The site on this bacterial 8-oxo-dGTP diphosphatase posed a mixed chemical problem. Hydrophobic side chains lay among arginines and a glutamate, on a surface made of strands, loops and part of a helix. A nanobody binding there had to cover the nonpolar patches without depriving the charged groups of water or of a partner.

Target sequence: MITVTAAIIQNNGKVLAARRGPGRHMAGYWEFPGGKLEQNELPRECLKRELREELGISCRIDNFFCESIYQYDQVVIRLLAFLVTSNTRVCSLNDHDKLLWLLPHQLKRLRWAPADIPIMEKLLRMHGEPPL

Starting nanobody sequence: EVQLVESGGGLVKPGGSLRLSCAASGFTFSEASLAWFRQAPGKEREFVSAILSSGSTKYVDSVKGRFTISRDNAKNSLYLQMNSLRAEDTAVYYCAALPLEVEASPLKDYWGQGTLVTVSS

The two are predicted to dock like this:
């Protein structure tokens, strides 16, 4: 089982979604940005590091949002999602090829990585939107 | 000290049923996600089922409709009801605890010692 972090970055009622770039597993699928825990790394430390590396942002990791478990073939992913406040604007795209700032009801239009779907659905429920 | 103790394994004929139990201690059970894994001889340990702290459940496709995961937070116990057992379900079954320690030390999965399930004529 691999533990992965994800960020719910909000601005003016919109949530940041990122498309996985070429050469990555499930390229072209949308996700909440984040990454795999390194050995002896705390989840919040991991997410801060990954957002710097992937998006070039400085941020505060806020409350835990939700958890998802998904199996890909031989690998089980445990995804931990956190609310995030960015201190800076996105200034790079190192692992993603597209970003969208979307209102909650618009999130269901995207092709989500399977592990991220429960997180997206919780966002829909919190804003009174029907699930997928 | 975290402890996970599996029980309920045994020998059963194809089409039969078993109920596995896992007694847990040493952590806040109600806040943890829990899972069953299995390891057949000569194979890697594989995911079987999980139940999240939210109550949401997940199953590997090969056991959907045959296996049911449940938890009893009052008894600190995890269960796996296994119905319509097949020869390919023969494995050592492991209980796992996935504590949500997002504010503390690095996350660590905790494992039981396993209980053997043999499905044979």
């Amino acid at each position: 089982m691999i533990t992965v972090t994800a960020a719910i970055i909000q601005n003016n009622g919109k949530v940041l979604a990122a498309r996985r770039g070429p050469g990555r597993h499930m390229a072209g699928y949308w996700e909440f940005p984040g990454g795999k825990l390194e050995q002896n790394e705390l989840p919040r430390e991991c997410l801060k590091r990954e957002l710097r590396e992937e998006l070039g942002i400085s941020c505060r990791i806020d409350n835990f949002f939700c958890e998802s478990i998904y199996q890909y073939d031989q690998v089980v992913i445990r995804l931990l999602a956190f609310l995030v406040t960015s201190n800076t604007r996105v200034c790079s795209l190192n692992d993603h090829d597209k970003l969208l700032w979307l209102l909650p009801h618009q999130l269901k239009r995207l092709r989500w990585a399977p592990a991220d779907i429960p997180i997206m659905e919780k966002l829909l429920r919190m804003h009174g939107e029907p699930p997928l | 000290e975290v402890q996970l103790v599996e029980s309920g394994g045994g020998l059963v004929k194809p089409g039969g049923s078993l109920r596995l139990s896992c007694a847990a201690s040493g952590f806040t059970f109600s806040e943890a996600s829990l899972a069953w894994f299995r390891q057949a001889p000569g194979k890697e340990r594989e995911f079987v089922s999980a139940i999240l702290s939210s109550g949401s459940t997940k199953y590997v496709d090969s056991v959907k409709g045959r296996f049911t995961i449940s938890r009893d937070n009052a008894k600190n116990s995890l269960y796996l009801q296994m119905n319509s057992l097949r020869a390919e379900d023969t494995a050592v079954y492991y209980c796992a605890a996935l504590p949500l320690e997002v504010e503390a030390s690095p996350l660590k999965d905790y494992w039981g010692q396993g209980t053997l399930v043999t499905v044979s004529s």

Residues were numbered sequentially along each chain, with no antibody numbering scheme. All structures were predicted, and every effect on binding was calculated from those models rather than measured.

In the starting model, the binder's third complementarity-determining region (CDR3) supplied much of the interface, reaching target residues that included Met1, Arg44, Phe64, Arg78 and Phe82. Binder Ser33 in CDR1, Leu52 in CDR2 and framework Phe47 met the target strand running from Glu67 to Gln71. Each candidate was made from the template, meaning the best design so far, and compared with it.

## Candidate 1: Ser33 and Glu103

Mutating binder serine 33 to arginine and glutamate 103 to tyrosine was predicted to impair binding severely. Ser33 had hydrogen-bonded to target Glu67, and Glu103 had formed a salt bridge with target Arg44. The mutant could not be placed reliably on the target, perhaps because both polar links were disturbed, but neither mutation could be blamed individually.

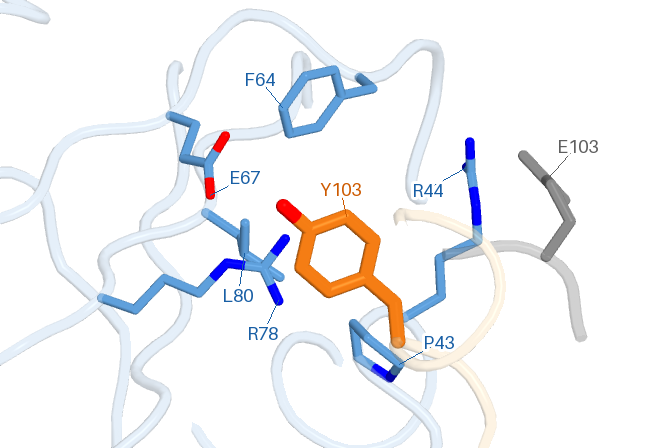
Glutamate 103 to tyrosine is overlaid on the template's pose, with the old side chain gray, the new one orange, and target residues including Arg44, Phe64 and Arg78 blue. Dashes in these pictures mark polar contacts in a single prediction; the text goes by what most predictions agree on, which may be fewer bonds.

## Candidate 2: Glu31 and Glu103

Changing glutamate 31 to arginine and glutamate 103 to aspartate was predicted to improve binding. Binder position 31 had no persistent target contact before or after. The shorter Asp103 kept the salt bridge to target Arg44, though it no longer lay against that side chain. Nearby, binder Ser105 gained contact with target Leu42, while binder Pro106 drew away from target Asn40. These shifts did not clearly explain the gain. Both mutations entered the template.

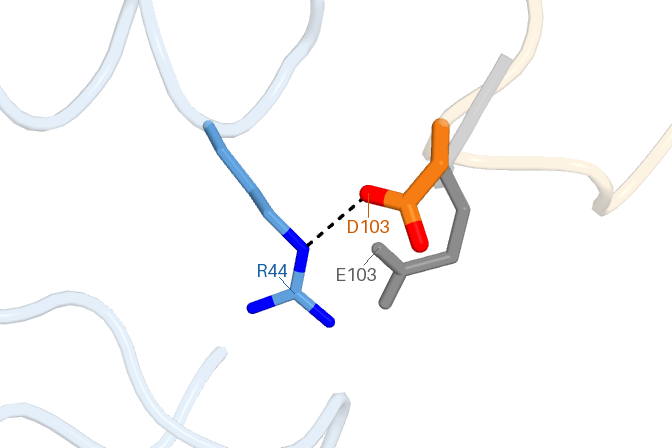
Glutamate 103 to aspartate is shown with target Arg44.

## Candidate 3: Leu52 and Leu98

The calculation strongly disfavored leucine 52 to histidine combined with leucine 98 to tryptophan. In the template, Leu52 rested on target Ile69, while Leu98 touched target Met1 and made a backbone hydrogen bond to target Arg78. No trustworthy complex emerged. Added polarity at one position or added bulk at the other could have been responsible.

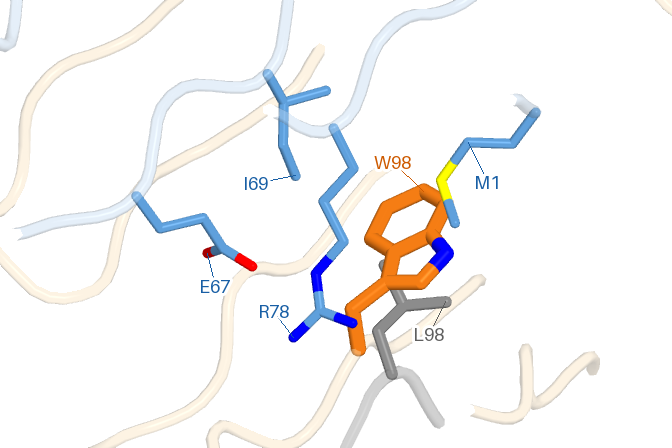
Leucine 98 to tryptophan is shown with target Met1, Glu67, Ile69 and Arg78.

## Candidate 4: Val102 and Pro106

Valine 102 to lysine, together with proline 106 to arginine, was expected to hurt. Val102 had sat against target Phe64 and Phe82, whereas Pro106 only grazed target Asn40. Neither new side chain found a stable partner, and binder Ser105 lost its contact with target Leu42. A charged lysine plausibly suited the hydrophobic patch poorly, although removing proline may also have loosened the loop.

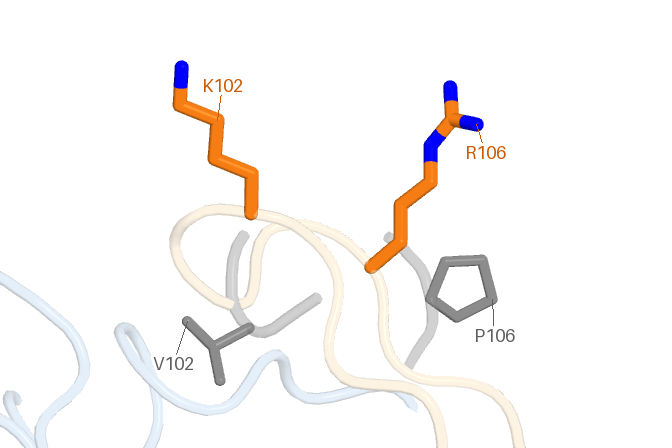
Valine 102 to lysine and proline 106 to arginine are shown with the template overlaid on the new pose and no target residue close enough to draw.

## Candidate 5: Leu98

Leucine 98 to tyrosine was predicted to impair binding greatly. Where leucine had contacted target Met1 and Arg78, tyrosine left the nanobody without a dependable binding position. This single mutation showed that position 98 was sensitive in its own right, possibly because a rigid ring with a polar tip could not fit where leucine did.

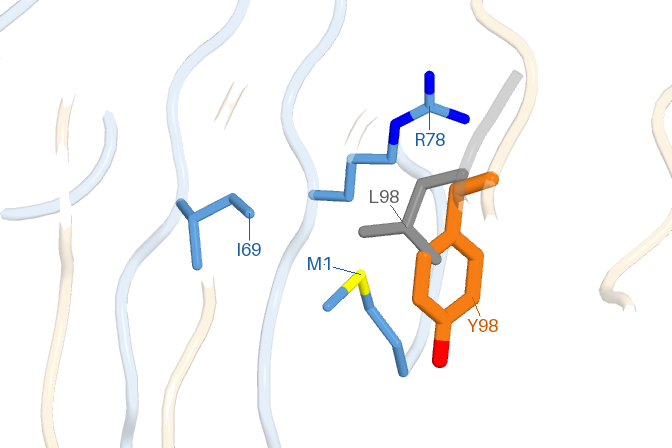
Leucine 98 to tyrosine appears beside target Met1, Ile69 and Arg78.

## Candidate 6: Ala50 and Leu98

Alanine 50 to valine with leucine 98 to aspartate was heavily disfavored by the calculation. Ala50, in CDR2, had only brushed target Ile69, and Leu98 had provided a nonpolar partner for target Met1. Aspartate would be costly to bury in that role, but the modelled complex was too uncertain to inspect, and valine may have contributed.

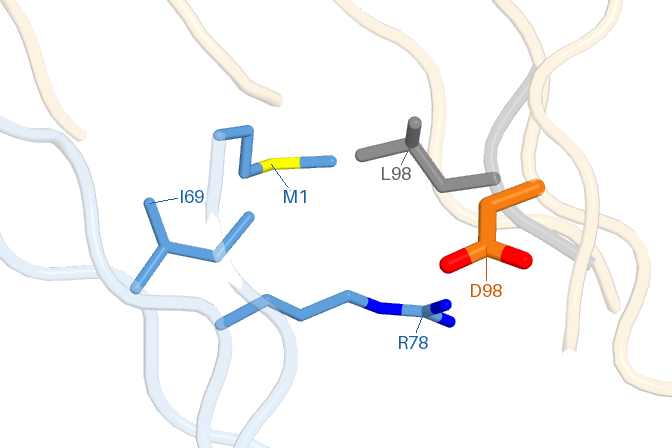
Leucine 98 to aspartate is overlaid on the template's pose, with target Met1, Ile69 and Arg78.

## Candidate 7: Ser105

Mutating serine 105 to glutamate was expected to hurt binding. Serine had nestled against target Leu42, which glutamate hardly reached. Binder Pro106 regained contact with target Asn40, apparently without making up the difference in this template.

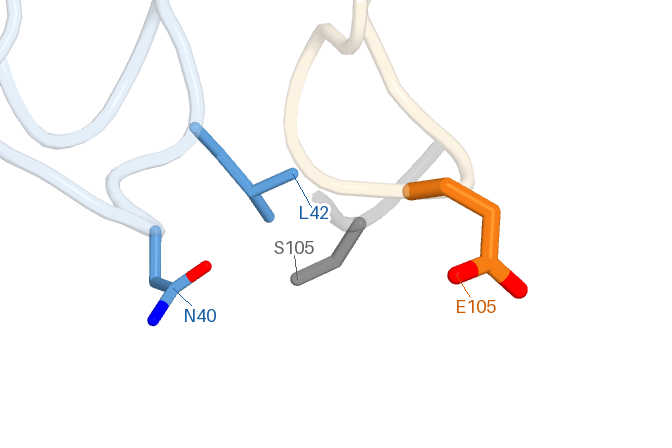
Serine 105 to glutamate is shown with target Asn40 and Leu42.

## Candidate 8: Leu52 and Leu100

Leucine 52 to asparagine plus leucine 100 to tryptophan was predicted to impair binding sharply. Leu52 had covered target Ile69, and Leu100 had lain against target Phe64 and Glu67. The prediction gave no credible arrangement for the mutant. Lost hydrophobic surface at 52 and crowding at 100 were both reasonable explanations.

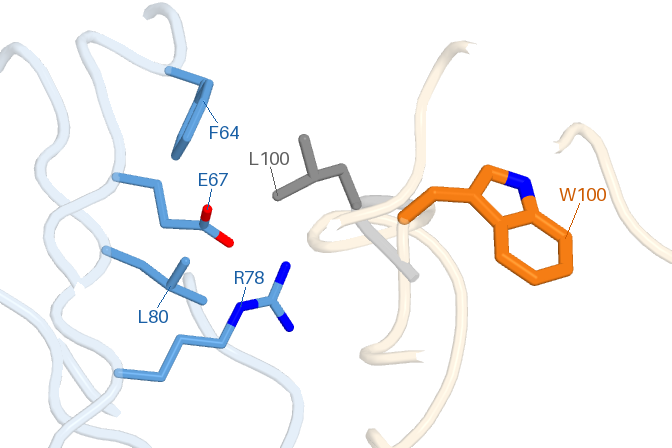
Leucine 100 to tryptophan appears with target Phe64, Glu67, Arg78 and Leu80.

## Candidate 9: Pro99

Proline 99 to isoleucine was disfavored by the calculation. Proline's backbone had hydrogen-bonded to target Arg78, but isoleucine made only glancing contact. Binder Asp109 formed a new salt bridge with that arginine, yet the candidate still fell short. The proline ring may have held the backbone in the shape needed for the hydrogen bond.

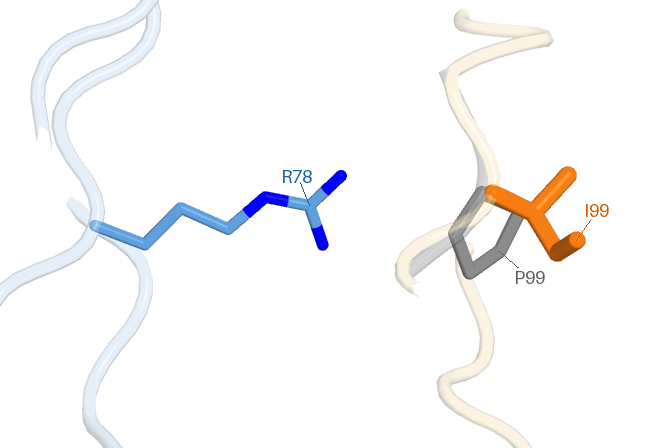
Proline 99 to isoleucine is shown with target Arg78.

## Candidate 10: Leu98

Changing leucine 98 to arginine was expected to hurt badly. The template's contacts with target Met1 and Arg78 gave way to a complex that could not be modelled with confidence. Repulsion from target Arg78 may have played a part, but the similar result with uncharged tyrosine suggested a broader need for leucine's shape and nonpolar character.

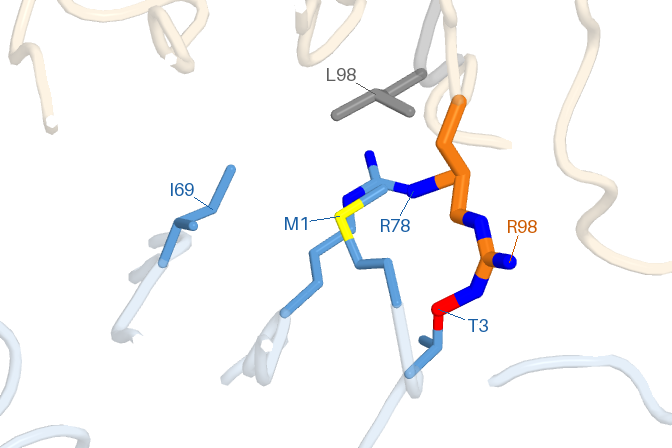
Leucine 98 to arginine appears with target Met1, Thr3, Ile69 and Arg78.

## Candidate 11: Leu107

Leucine 107 to valine was predicted to impair binding. Both side chains touched target Leu37 and Pro43, so the contacts did not explain the loss. The shorter valine may have filled the space less completely.

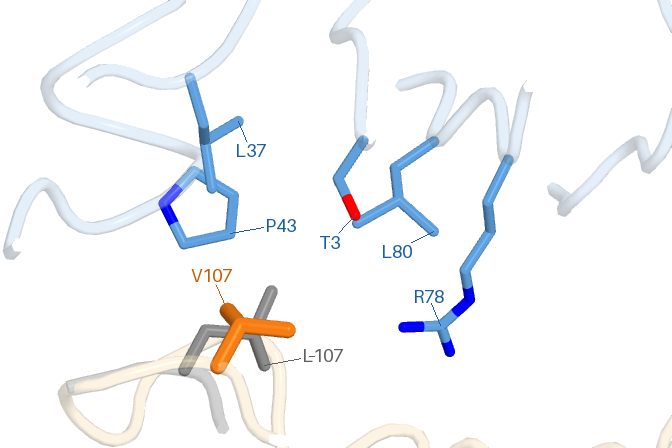
Leucine 107 to valine is shown among target residues including Leu37, Pro43 and Leu80.

## Candidate 12: Lys58

The calculation favored lysine 58 to valine, in CDR2. Lysine had merely skimmed target Ile69 and Tyr70, whereas valine settled against Ile69. A compact hydrophobic group probably suited that isoleucine better than a flexible, charged one. In CDR3, binder Asp103 gained packing against target Arg44 and binder Pro106 against target Asn40, while binder Ser105 loosened from target Leu42. Val58 was carried forward.

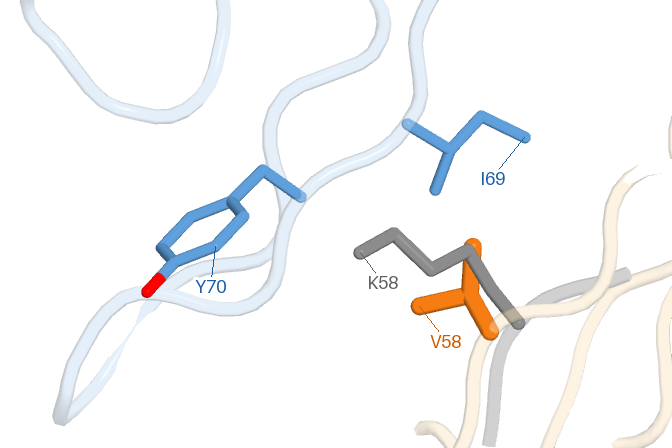
Lysine 58 to valine is shown with target Ile69 and Tyr70.

## Candidate 13: Ser33 and Leu98

Serine 33 to lysine with leucine 98 to histidine was predicted to impair binding severely. These mutations replaced the partners of target Glu67 and Met1, and no reliable binding geometry remained. Lysine could in principle have paired with the glutamate, but its effect could not be separated from the change at the sensitive position 98.

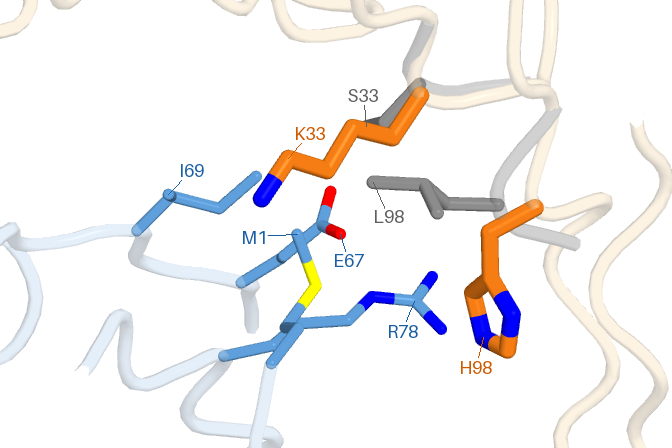
Leucine 98 to histidine and serine 33 to lysine are overlaid on the template's pose, with target Met1, Glu67, Ile69 and Arg78.

## Candidate 14: Asp103

Returning aspartate 103 to glutamate was expected to hurt. Aspartate had both leaned on target Arg44 and formed a salt bridge with it, while glutamate held no lasting contact. Binder Val102 also lost target Phe82, although binder Leu107 gained target Leu37. Glutamate had made the bridge in the starting design, so the shorter acid seemed to be better positioned in this template without being the only one able to reach.

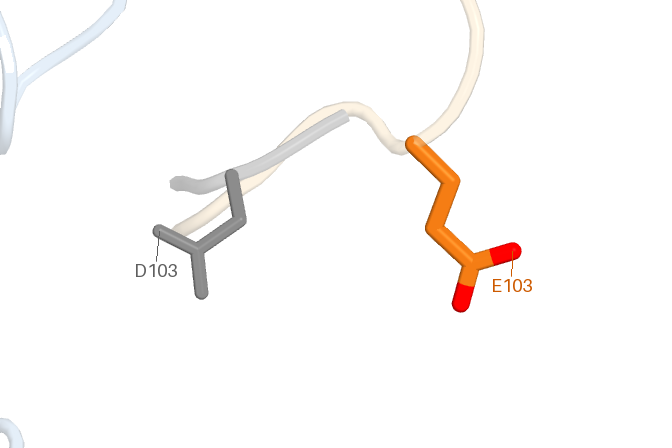
Aspartate 103 to glutamate is shown with the template overlaid on the new pose and no target residue near enough to draw.

## Candidate 15: Val102 and Ser105

Valine 102 to leucine together with serine 105 to glutamate was predicted to improve binding. In this template Val102 touched target Pro43 and Phe82, and leucine reached target Phe64 as well. Binder position 105 stayed at the fringe of target Leu42. Elsewhere, binder Leu107 gained target Leu37, while binder Val60 and Leu100 lost target Gln71 and Glu67, respectively.

Fuller coverage of the aromatic patch was the likelier cause, since Glu105 alone had been disfavored. That test used an earlier template, however, and Leu102 was never tried alone. Both mutations were kept.

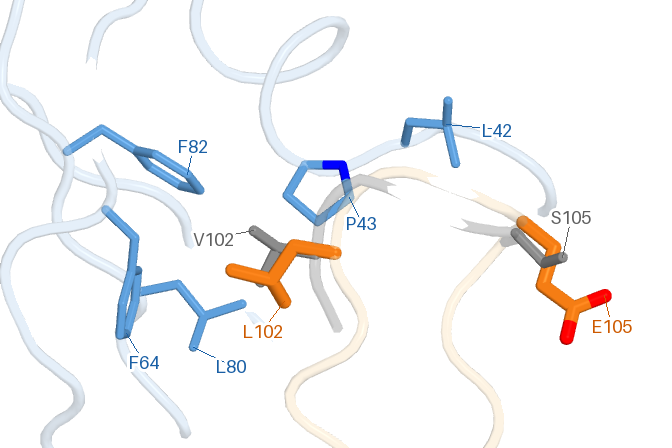
Valine 102 to leucine and serine 105 to glutamate appear with target Leu42, Pro43, Phe64, Leu80 and Phe82.

## Candidate 16: Asp103

Aspartate 103 to threonine was strongly disfavored by the calculation. The neutral threonine lost the salt bridge and packing with target Arg44 and made only faint contact with target Leu42. Binder Leu102 also parted from target Pro43, suggesting that the charge pair had helped seat the neighboring loop.

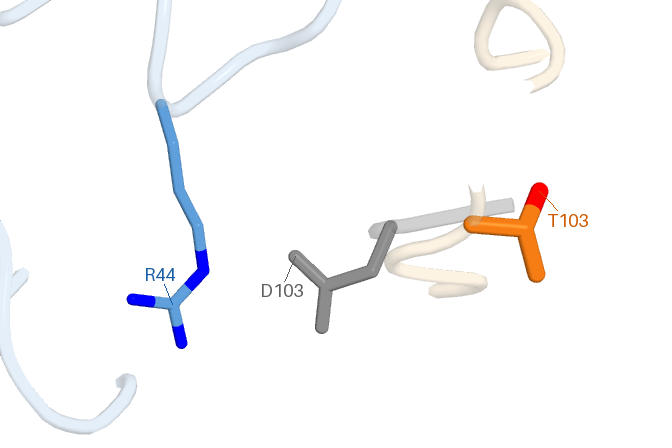
Aspartate 103 to threonine is shown with target Arg44.

## The resulting design

Candidate 15 was the best overall and was predicted to bind far better than the starting nanobody. It carried glutamate 31 to arginine, lysine 58 to valine, valine 102 to leucine, glutamate 103 to aspartate and serine 105 to glutamate, and its interface was modelled with confidence.

Final sequence: EVQLVESGGGLVKPGGSLRLSCAASGFTFSRASLAWFRQAPGKEREFVSAILSSGSTVYVDSVKGRFTISRDNAKNSLYLQMNSLRAEDTAVYYCAALPLELDAEPLKDYWGQGTLVTVSS

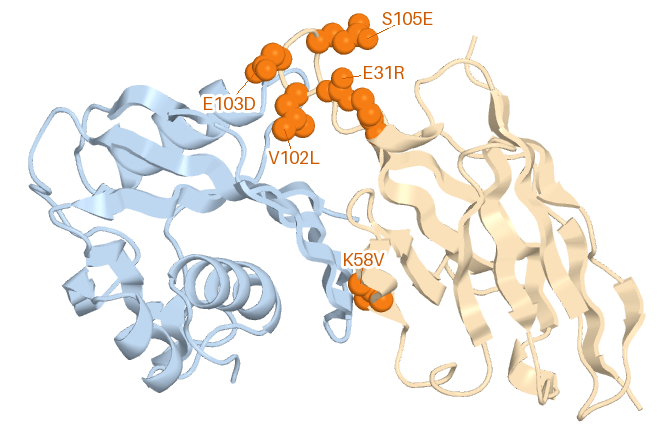
The final complex is shown with the target pale blue, the binder pale orange and the side chains that differ from the start as orange spheres.

The predictions favored a binder that covered this target with medium-sized hydrophobic side chains and kept specific polar links. In CDR3, that meant Leu98 against target Met1, the backbone of Leu98 and Pro99 bonded to target Arg78, and a short acid at 103 paired with target Arg44. Binder Leu102 covered target Pro43, Phe64 and Phe82, and binder Leu107 covered target Leu37 and Pro43. In CDR2, valine was preferred to lysine at 58, beside target Ile69. Binder Ser33, Phe47, Leu52 and Leu100 also stayed in the interface, though none was tested alone, and there was no separate evidence that Arg31 or Glu105 helped.

The calculations argued most strongly against an aromatic or charged side chain at binder position 98 and against losing the acid at 103. They also disfavored lengthening that acid, exchanging Pro99 for isoleucine and shortening Leu107.